# Recognition of a Galactobacter protein by a nanobody

A tryptophan on a helix rich in alanines and acidic residues is the landmark of this site, which also takes in aromatic residues from nearby loops and strands. The target is the Activator of Hsp90 ATPase homologue 1/2-like C-terminal domain-containing protein from Galactobacter, and the binder is a nanobody of 122 residues. All structures and outcomes here are computed, and none is measured.

Target sequence: MSATLPANEIPDDADALRVRAVLSAPVERVWDFVTEPGWFINDGQWRDHRVETPSPGRHLVIDPVYGEFEFDDVEVVPLVRYVSKGAHTGGDTAAPATITSFELTEVEGGTELIITETGFAGLGLGEAETRAAIDANVEAWILELRLAAEALAGPA

Starting nanobody: DVQLVESGGGSVQAGGSLRLSCAASGRLRGTNYMAWFRQAPGKEREFVVAINRNSGSASYADSVKGRFTISVDNAKDTVYLQMNSLKPEDTAVYYCAAVPPKFFYNRENYYWGLGTQVTVSS

Here is the predicted structure of the unmutated complex.
């Protein structure tokens, strides 16, 4: 698979990352895929999760090894943009978390998905931990895009 | 049946070396991201190093940079921490962790080992 652009389109010292790929699926299929809570919580291969929605816009993703991840919908513009904040610690929506945006554009050959994550500086980590988090997240998003491309390439 | 097992701790004099190991088993086999943390008495657990086991990319805390080196043996699902030029300030319980991708900031989601004691005498 041709890697789209290199993992981070934003400089490493910025409080953000951005990666993108073109997925061989119509925008409606990509939308359903990226709005499934926890679709991106994997570890090199697909992981099964249980998903609960205790209230509108609040989602719990339960992983058998890593436990619970809590996310809040920040913005939902159908077929265009989904913005999520998470994962929150201990059910406290005031706890620090990054914000992740999934933006969709119809293009020749399918749907372009742009992923932007921001807010690492607000997490209360030391400088080395923050750099490790950004570097790890860039690598992980590239892997998640490859998994998504594989999942979406076939018929629905 | 998941497990992280640290080993290799002990007592050394300042300037000495130790090598810690962390072996993953069960559902932790093949996890991409692992880290070492340490906790001295009366202090909070602090970051030492993280590694992506697939790429070999590693990030170190400033206090250990140049003295500690992390490495992997993926056939054994084991990471190693080579600790050189040890100082009394390095005395701590050292914990291995499996880190969920993209959630380094969520320490409550880490899977932690039980830890191994490192003691560095003056």

Residues are numbered sequentially along each chain, not by an antibody scheme. Each round modifies the best design so far, called the reference, which at first is the starting nanobody.

Round 1. T31R+N32Y alters CDR1, where T31 rests against target D43 and the backbone of N32 hydrogen-bonds to it. The modeled complex suggests that the pair leaves binding about the same, and the reference stays. Binder R31 touches target D43 and Y66, while binder Y32 gives up the hydrogen bond and meets target L143. Binder E108 also leaves target T89, so gains and losses may cancel.

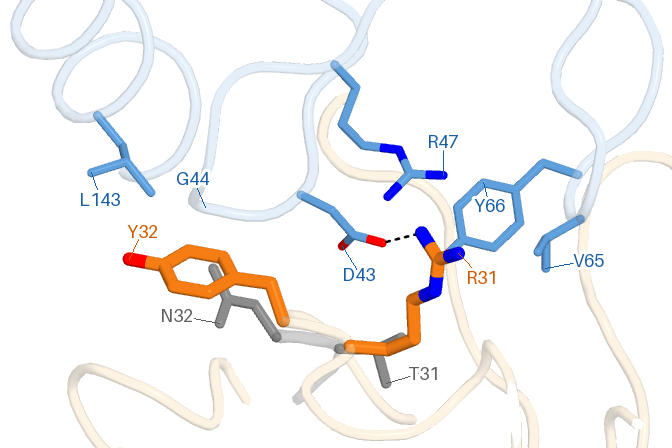
T31R+N32Y near target D43, Y66 and L143, with old side chains gray, new ones orange and target residues blue. The close-ups each come from a single predicted structure, whose polar contacts are dashed; the description keeps to bonds found in a majority of the models.

Round 2. Y111A removes a CDR3 ring that lies against target V65. Predicted affinity is neither gained nor lost, and the substitution is set aside. The alanine has no lasting contact with the target, which suggests that the ring's contact contributes little.

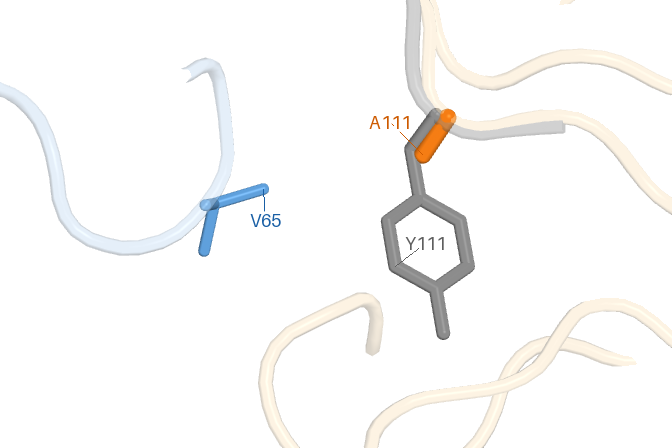
Y111A beside target V65.

Round 3. F103L shrinks a CDR3 residue nestled among target F40, I41, F69, F71 and A87. Under this substitution the modeled interface becomes neither stronger nor weaker, and the reference keeps F103. Leucine reaches only target F69 and A87, and binder T31 parts from target D43. A smaller nonpolar side chain apparently covers enough of this hydrophobic pocket.

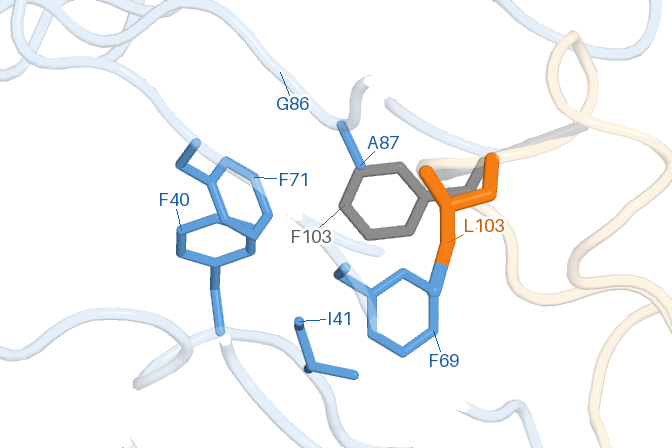
F103L among target F40, I41, F69, F71 and A87.

Round 4. A98D places an acid at the base of CDR3, where alanine only grazes target Y66. Should the binder carry it, affinity is expected to hold steady, so the reference stands. The aspartate lies against target Y66 and hydrogen-bonds to it. That bond may only repay the cost of stripping water from a carboxylate.

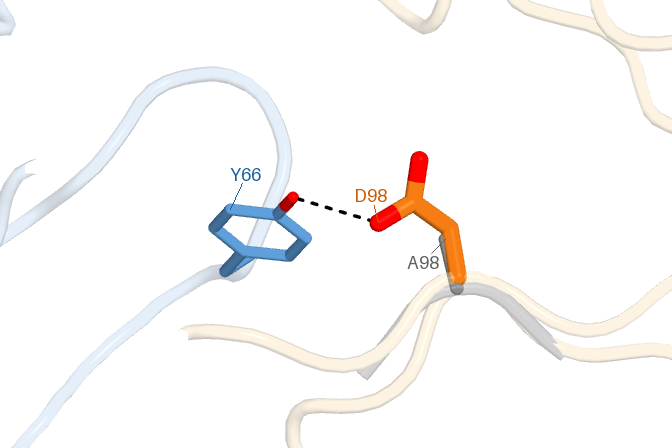
A98D beside target Y66.

Round 5. R107K replaces the CDR3 arginine that forms a salt bridge with target E129. The model suggests no real change in binding, and R107 remains. Lysine keeps the positive charge but finds no steady partner. The bridge seems to be worth little, as is common for ion pairs that compete with water.

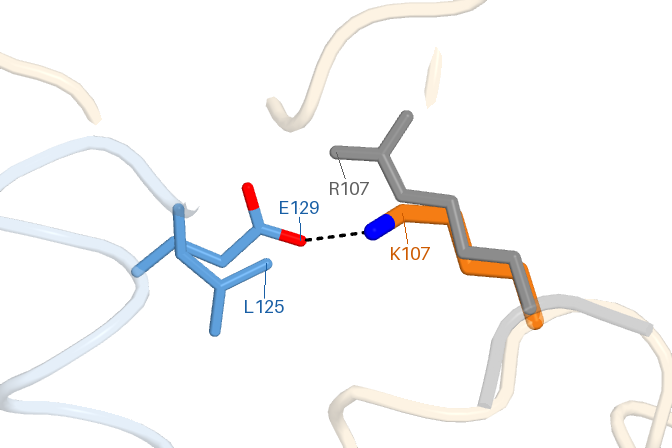
R107K near target L125 and E129.

Round 6. N32E+N109A changes two binder asparagines. N32 bonds through its backbone to target D43, while N109, in CDR3, bonds to the backbone of target Y66 and E68 and touches target F69. As a result of the pair, predicted affinity is lost, and neither is kept. Binder E32 retains its backbone bond and adds a bond to the backbone of target G44, but brings negative charge close to target D43. Binder A109 still touches target F69 but loses the hydrogen bonds. Repulsion, the missing bonds or both could be responsible.

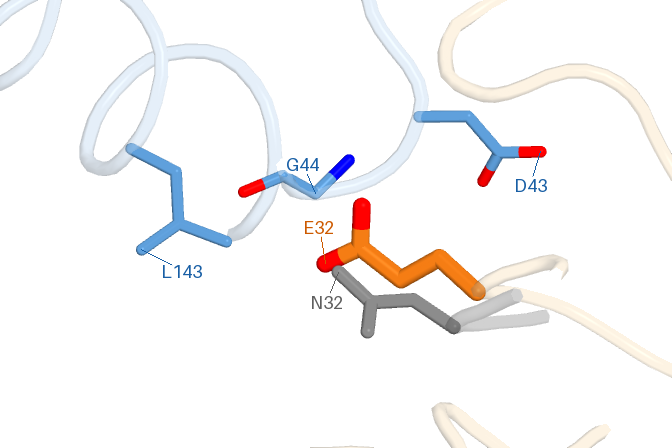
N32E near target D43, G44 and L143.

Round 7. P100S+N109L replaces the CDR3 proline that sits against target Y66 and F69, along with the asparagine that bonds to the neighboring target backbone. The computed interface becomes weaker, and the reference is unchanged. Serine makes no stable contact, and leucine keeps only the contact with target F69. Nonpolar packing and hydrogen bonds disappear together, so this round cannot divide the cost between them.

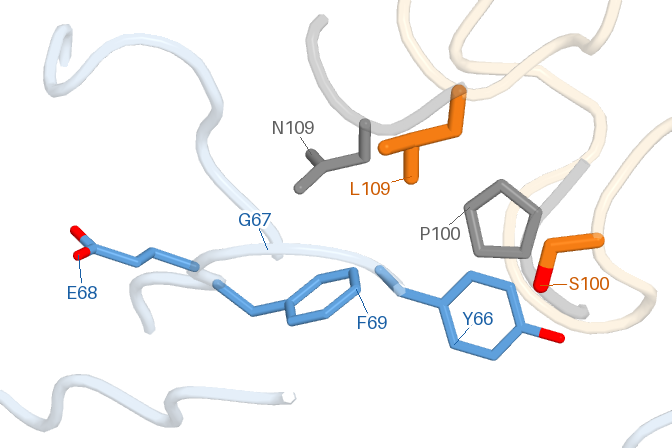
P100S+N109L along target Y66, G67, E68 and F69.

Round 8. T31Y puts a ring in place of the CDR1 threonine that touches target D43. With it, affinity is expected to stay level, and the tyrosine is not adopted. It lies against target Y66 instead, while binder P100 loses touch with target F69. The effect looks like an exchange of contacts of similar value.

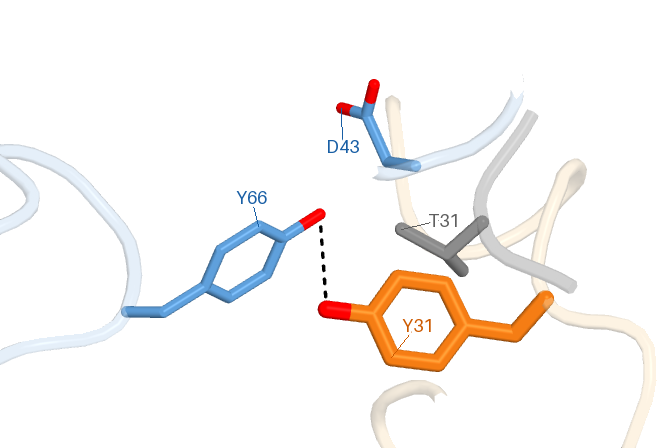
T31Y near target D43 and Y66.

Round 9. N32P changes the CDR1 residue whose backbone bonds to target D43. The modeled complex suggests that binding matches that of the reference, which stays. Proline, which has no backbone NH, rests against target D43 without the bond. Binder T31 leaves that aspartate and hydrogen-bonds to target Y66, which may compensate.

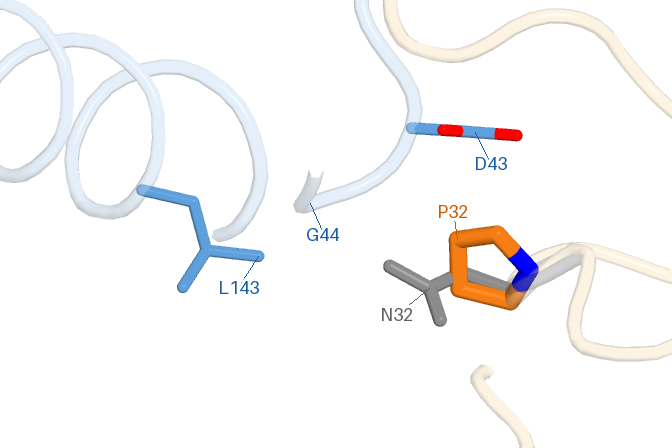
N32P near target D43, G44 and L143.

Round 10. T31R+K102R introduces arginine into CDR1 and CDR3. Binder T31 touches target D43. Binder K102 lies along target F40, N137, A140 and W141, bonds to the backbone of F40, and forms a salt bridge with target E144. As a result of the pair, predicted affinity is gained, and this design becomes the reference. Binder R102 keeps the packing and a bond from its own backbone to target N137, but loses both polar contacts of the lysine tip. Binder R31 spreads over target D43, V65 and the like-charged R47, and binder P101 gains target Y66. Broader packing may explain the gain, but neither substitution can be credited alone.

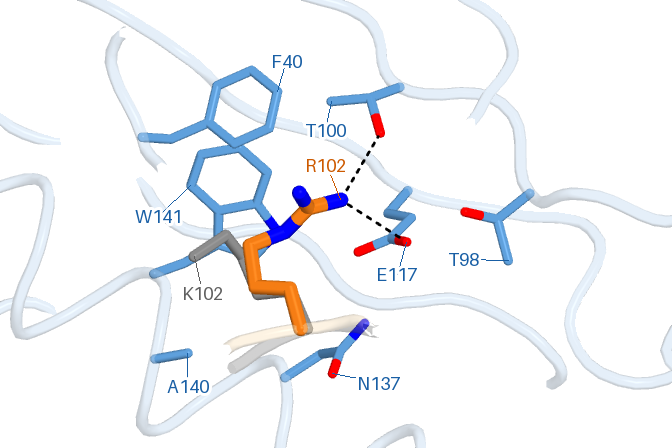
K102R among target F40, N137, A140 and W141.

Round 11. P100S, now alone, removes the proline from its place against target Y66 and F69. Under this substitution the predicted interface weakens, and P100 is retained. Serine again holds no contact, and binder L28 and R31 leave target V65, although framework residues F37 and F47 gain contact around target E129. Proline probably offers both a nonpolar face for the aromatic rings and a restraint on the shape of CDR3. Its loss may also account for some or all of round 7.

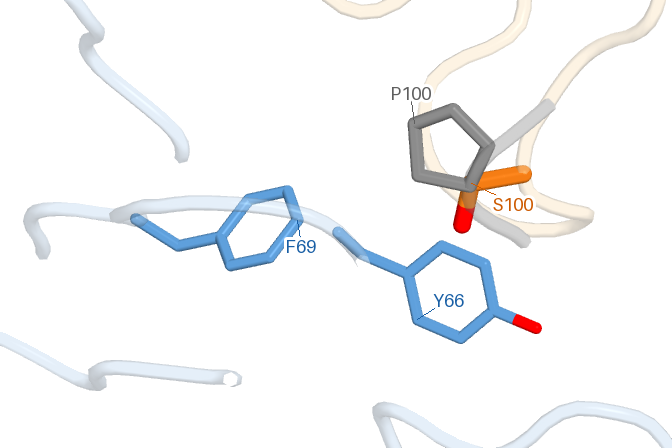
P100S beside target Y66 and F69.

Round 12. Y111T puts a small, branched side chain in place of the tyrosine next to target V65. Should the binder carry it, affinity is predicted to rise, and it joins the reference. Threonine itself has no steady contact. Framework F37 and F47 settle against the helix bearing target A128 and E129, while binder R31 leaves target D43 and escapes the nearby charge of target R47. Alanine here was neutral on the earlier reference, so simply removing the ring may not be the cause. A shift in pose is plausible, but the contacts do not settle the matter.

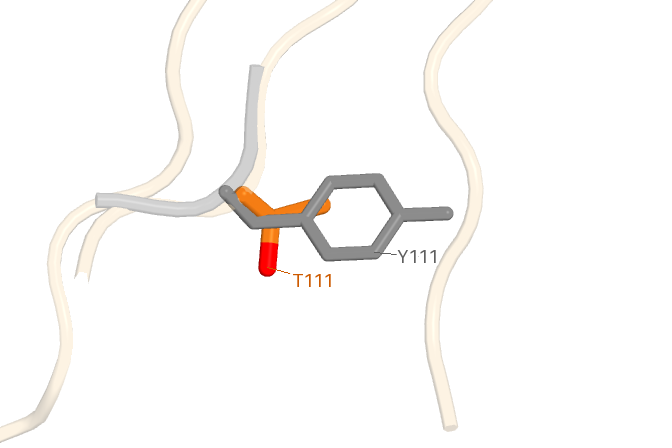
Y111T, with the old binder laid onto the new pose and no target residue near enough to be drawn.

Round 13. N32K replaces an asparagine that, in the present reference, hydrogen-bonds to target E139. The modeled complex suggests looser binding, and N32 stays. Lysine forms a salt bridge with target E139, and binder Y33 gains a hydrogen bond to the same glutamate. These apparently favorable contacts do not explain the loss, though desolvating the charges could cost more than pairing them returns.

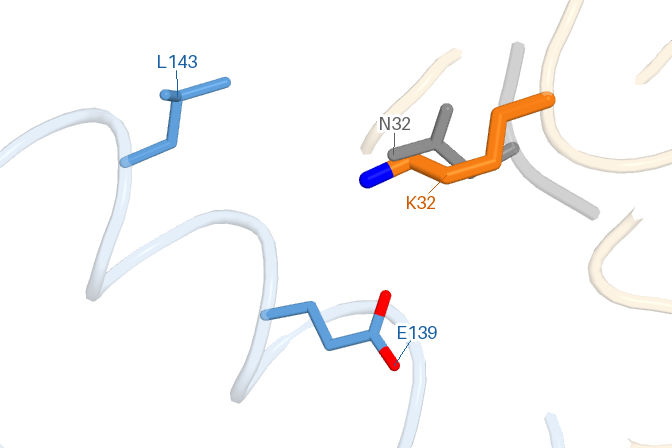
N32K near target E139 and L143.

Round 14. Y33W+P100F enlarges two binder residues: Y33 of CDR1, which lies on target D135 and A136, and P100, which by now only brushes target Y66. Computed affinity is lost as a result, and the pair is dropped. Tryptophan adds contact with target A132 and a hydrogen bond to target E139. Phenylalanine reaches target I41, Y66 and F69, while binder P101 loses target Y66. Since every variant lacking P100 fares worse, the proline may matter for loop shape, although the tryptophan could also be at fault.

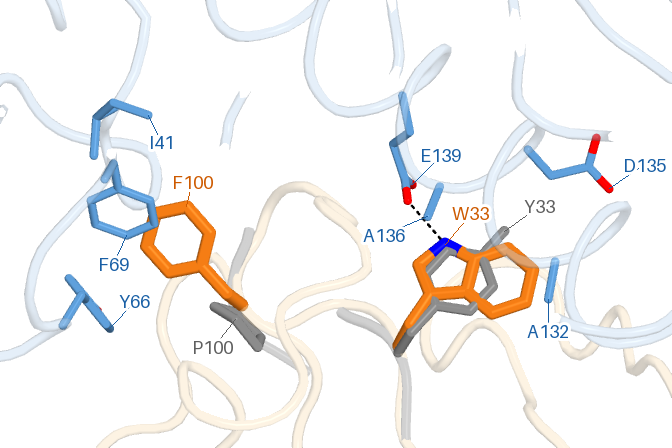
Y33W+P100F with target I41, Y66, F69, A132, D135, A136 and E139.

Round 15. Y105A truncates a CDR3 tyrosine that lies against target T98, L123 and L125 and hydrogen-bonds to T98 and to the backbone of target G86 and A87. Under this substitution the modeled interface becomes stronger, giving a new reference. Alanine still touches both leucines. Binder N106 and E108 gain bonds to the backbone of target H88 and G90, respectively, although some contacts elsewhere lapse, including a backbone bond from binder F103 to target N137. Removing the ring probably lets CDR3 fit more closely against the target loop that carries H88.

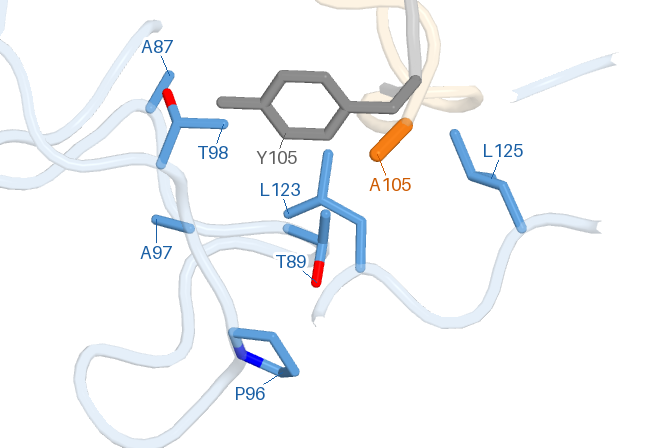
Y105A near target A87, T98, L123 and L125.

Round 16. R102L+R107M removes two positive charges from CDR3, where R102 lies against target F40, A140 and W141 and R107 pairs with target E129. With both substitutions, affinity is expected to hold steady, and the arginines remain. Leucine covers the same surface and adds packing and a backbone bond with target N137, while methionine finds no regular partner. CDR1 gains contacts around target D43 as a few others fade. The result suggests that position 102 works mainly through its hydrocarbon portion, and again that the bridge at 107 is dispensable.

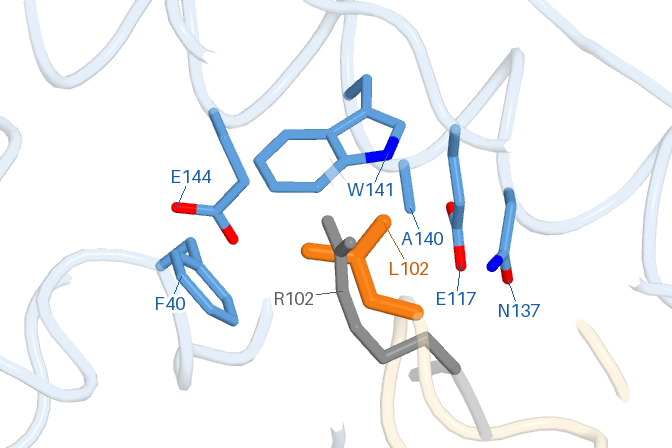
R102L among target F40, N137, A140 and W141.

Round 17. G30N adds a side chain to a CDR1 glycine that skims target D43 and Y66. The modeled complex suggests that it loosens binding, and the reference keeps G30. Asparagine makes no persistent contact. Binder N106 loses its bond to target H88, while binder R102 regains a backbone bond to target N137. Glycine may allow a loop conformation that asparagine disturbs, but the local contacts give no clear answer.

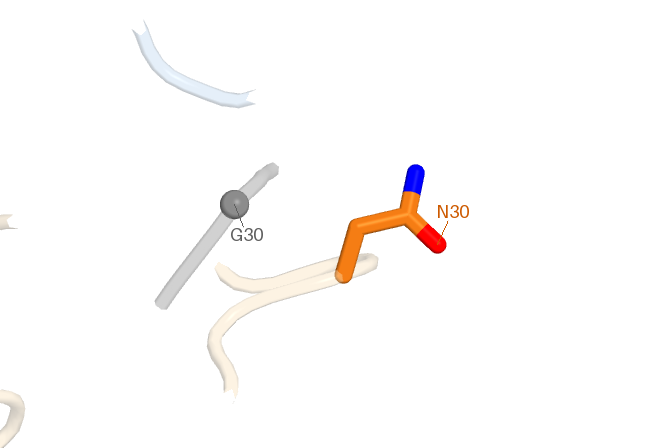
G30N, with the old binder superposed on the new pose and no target residue within drawing range.

The best design is that of round 15, which carries T31R+K102R+Y105A+Y111T. It is predicted to bind far better than the starting nanobody, and its interface is modeled with confidence.

Final nanobody: DVQLVESGGGSVQAGGSLRLSCAASGRLRGRNYMAWFRQAPGKEREFVVAINRNSGSASYADSVKGRFTISVDNAKDTVYLQMNSLKPEDTAVYYCAAVPPRFFANRENYTWGLGTQVTVSS

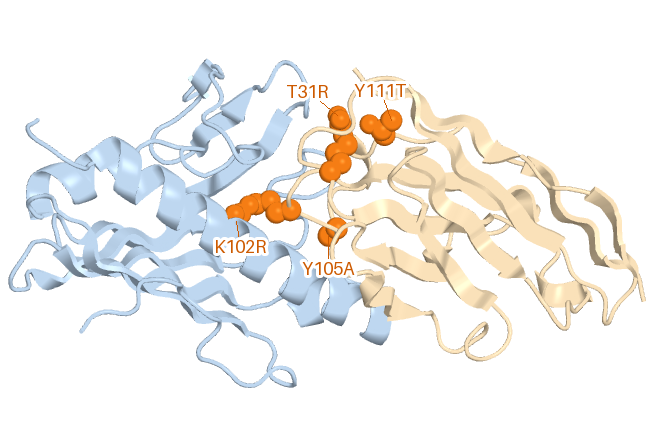
The whole final complex, with the target pale blue, the binder pale orange and the side chains of T31R+K102R+Y105A+Y111T as orange spheres.

The predictions favor a binder whose CDR3 covers the target's nonpolar patches. Binder position 102 suits a side chain with enough hydrocarbon to lie against target F40, A140 and W141, and its charge appears optional. Position 103 takes phenylalanine or leucine beside target F69 and A87. At 105, alanine is preferred to tyrosine against target L123 and L125. Binder F104, never varied, covers target A132, A133 and A136.

Around this core, binder N106, E108 and N109 use polar side chains to hydrogen-bond to the target backbone, though none is tested alone. At the edge, the predictions favor threonine over tyrosine at binder position 111, and arginine at 31 in company with R102.

They disfavor replacing binder P100, putting asparagine in place of G30, or placing lysine at 32, and possibly an acid there too. Extra bulk and new salt bridges are unreliable routes to higher predicted affinity, even on this acidic target. What it appears to want is loops that keep their shape, with close nonpolar packing bordered by hydrogen bonds to its backbone.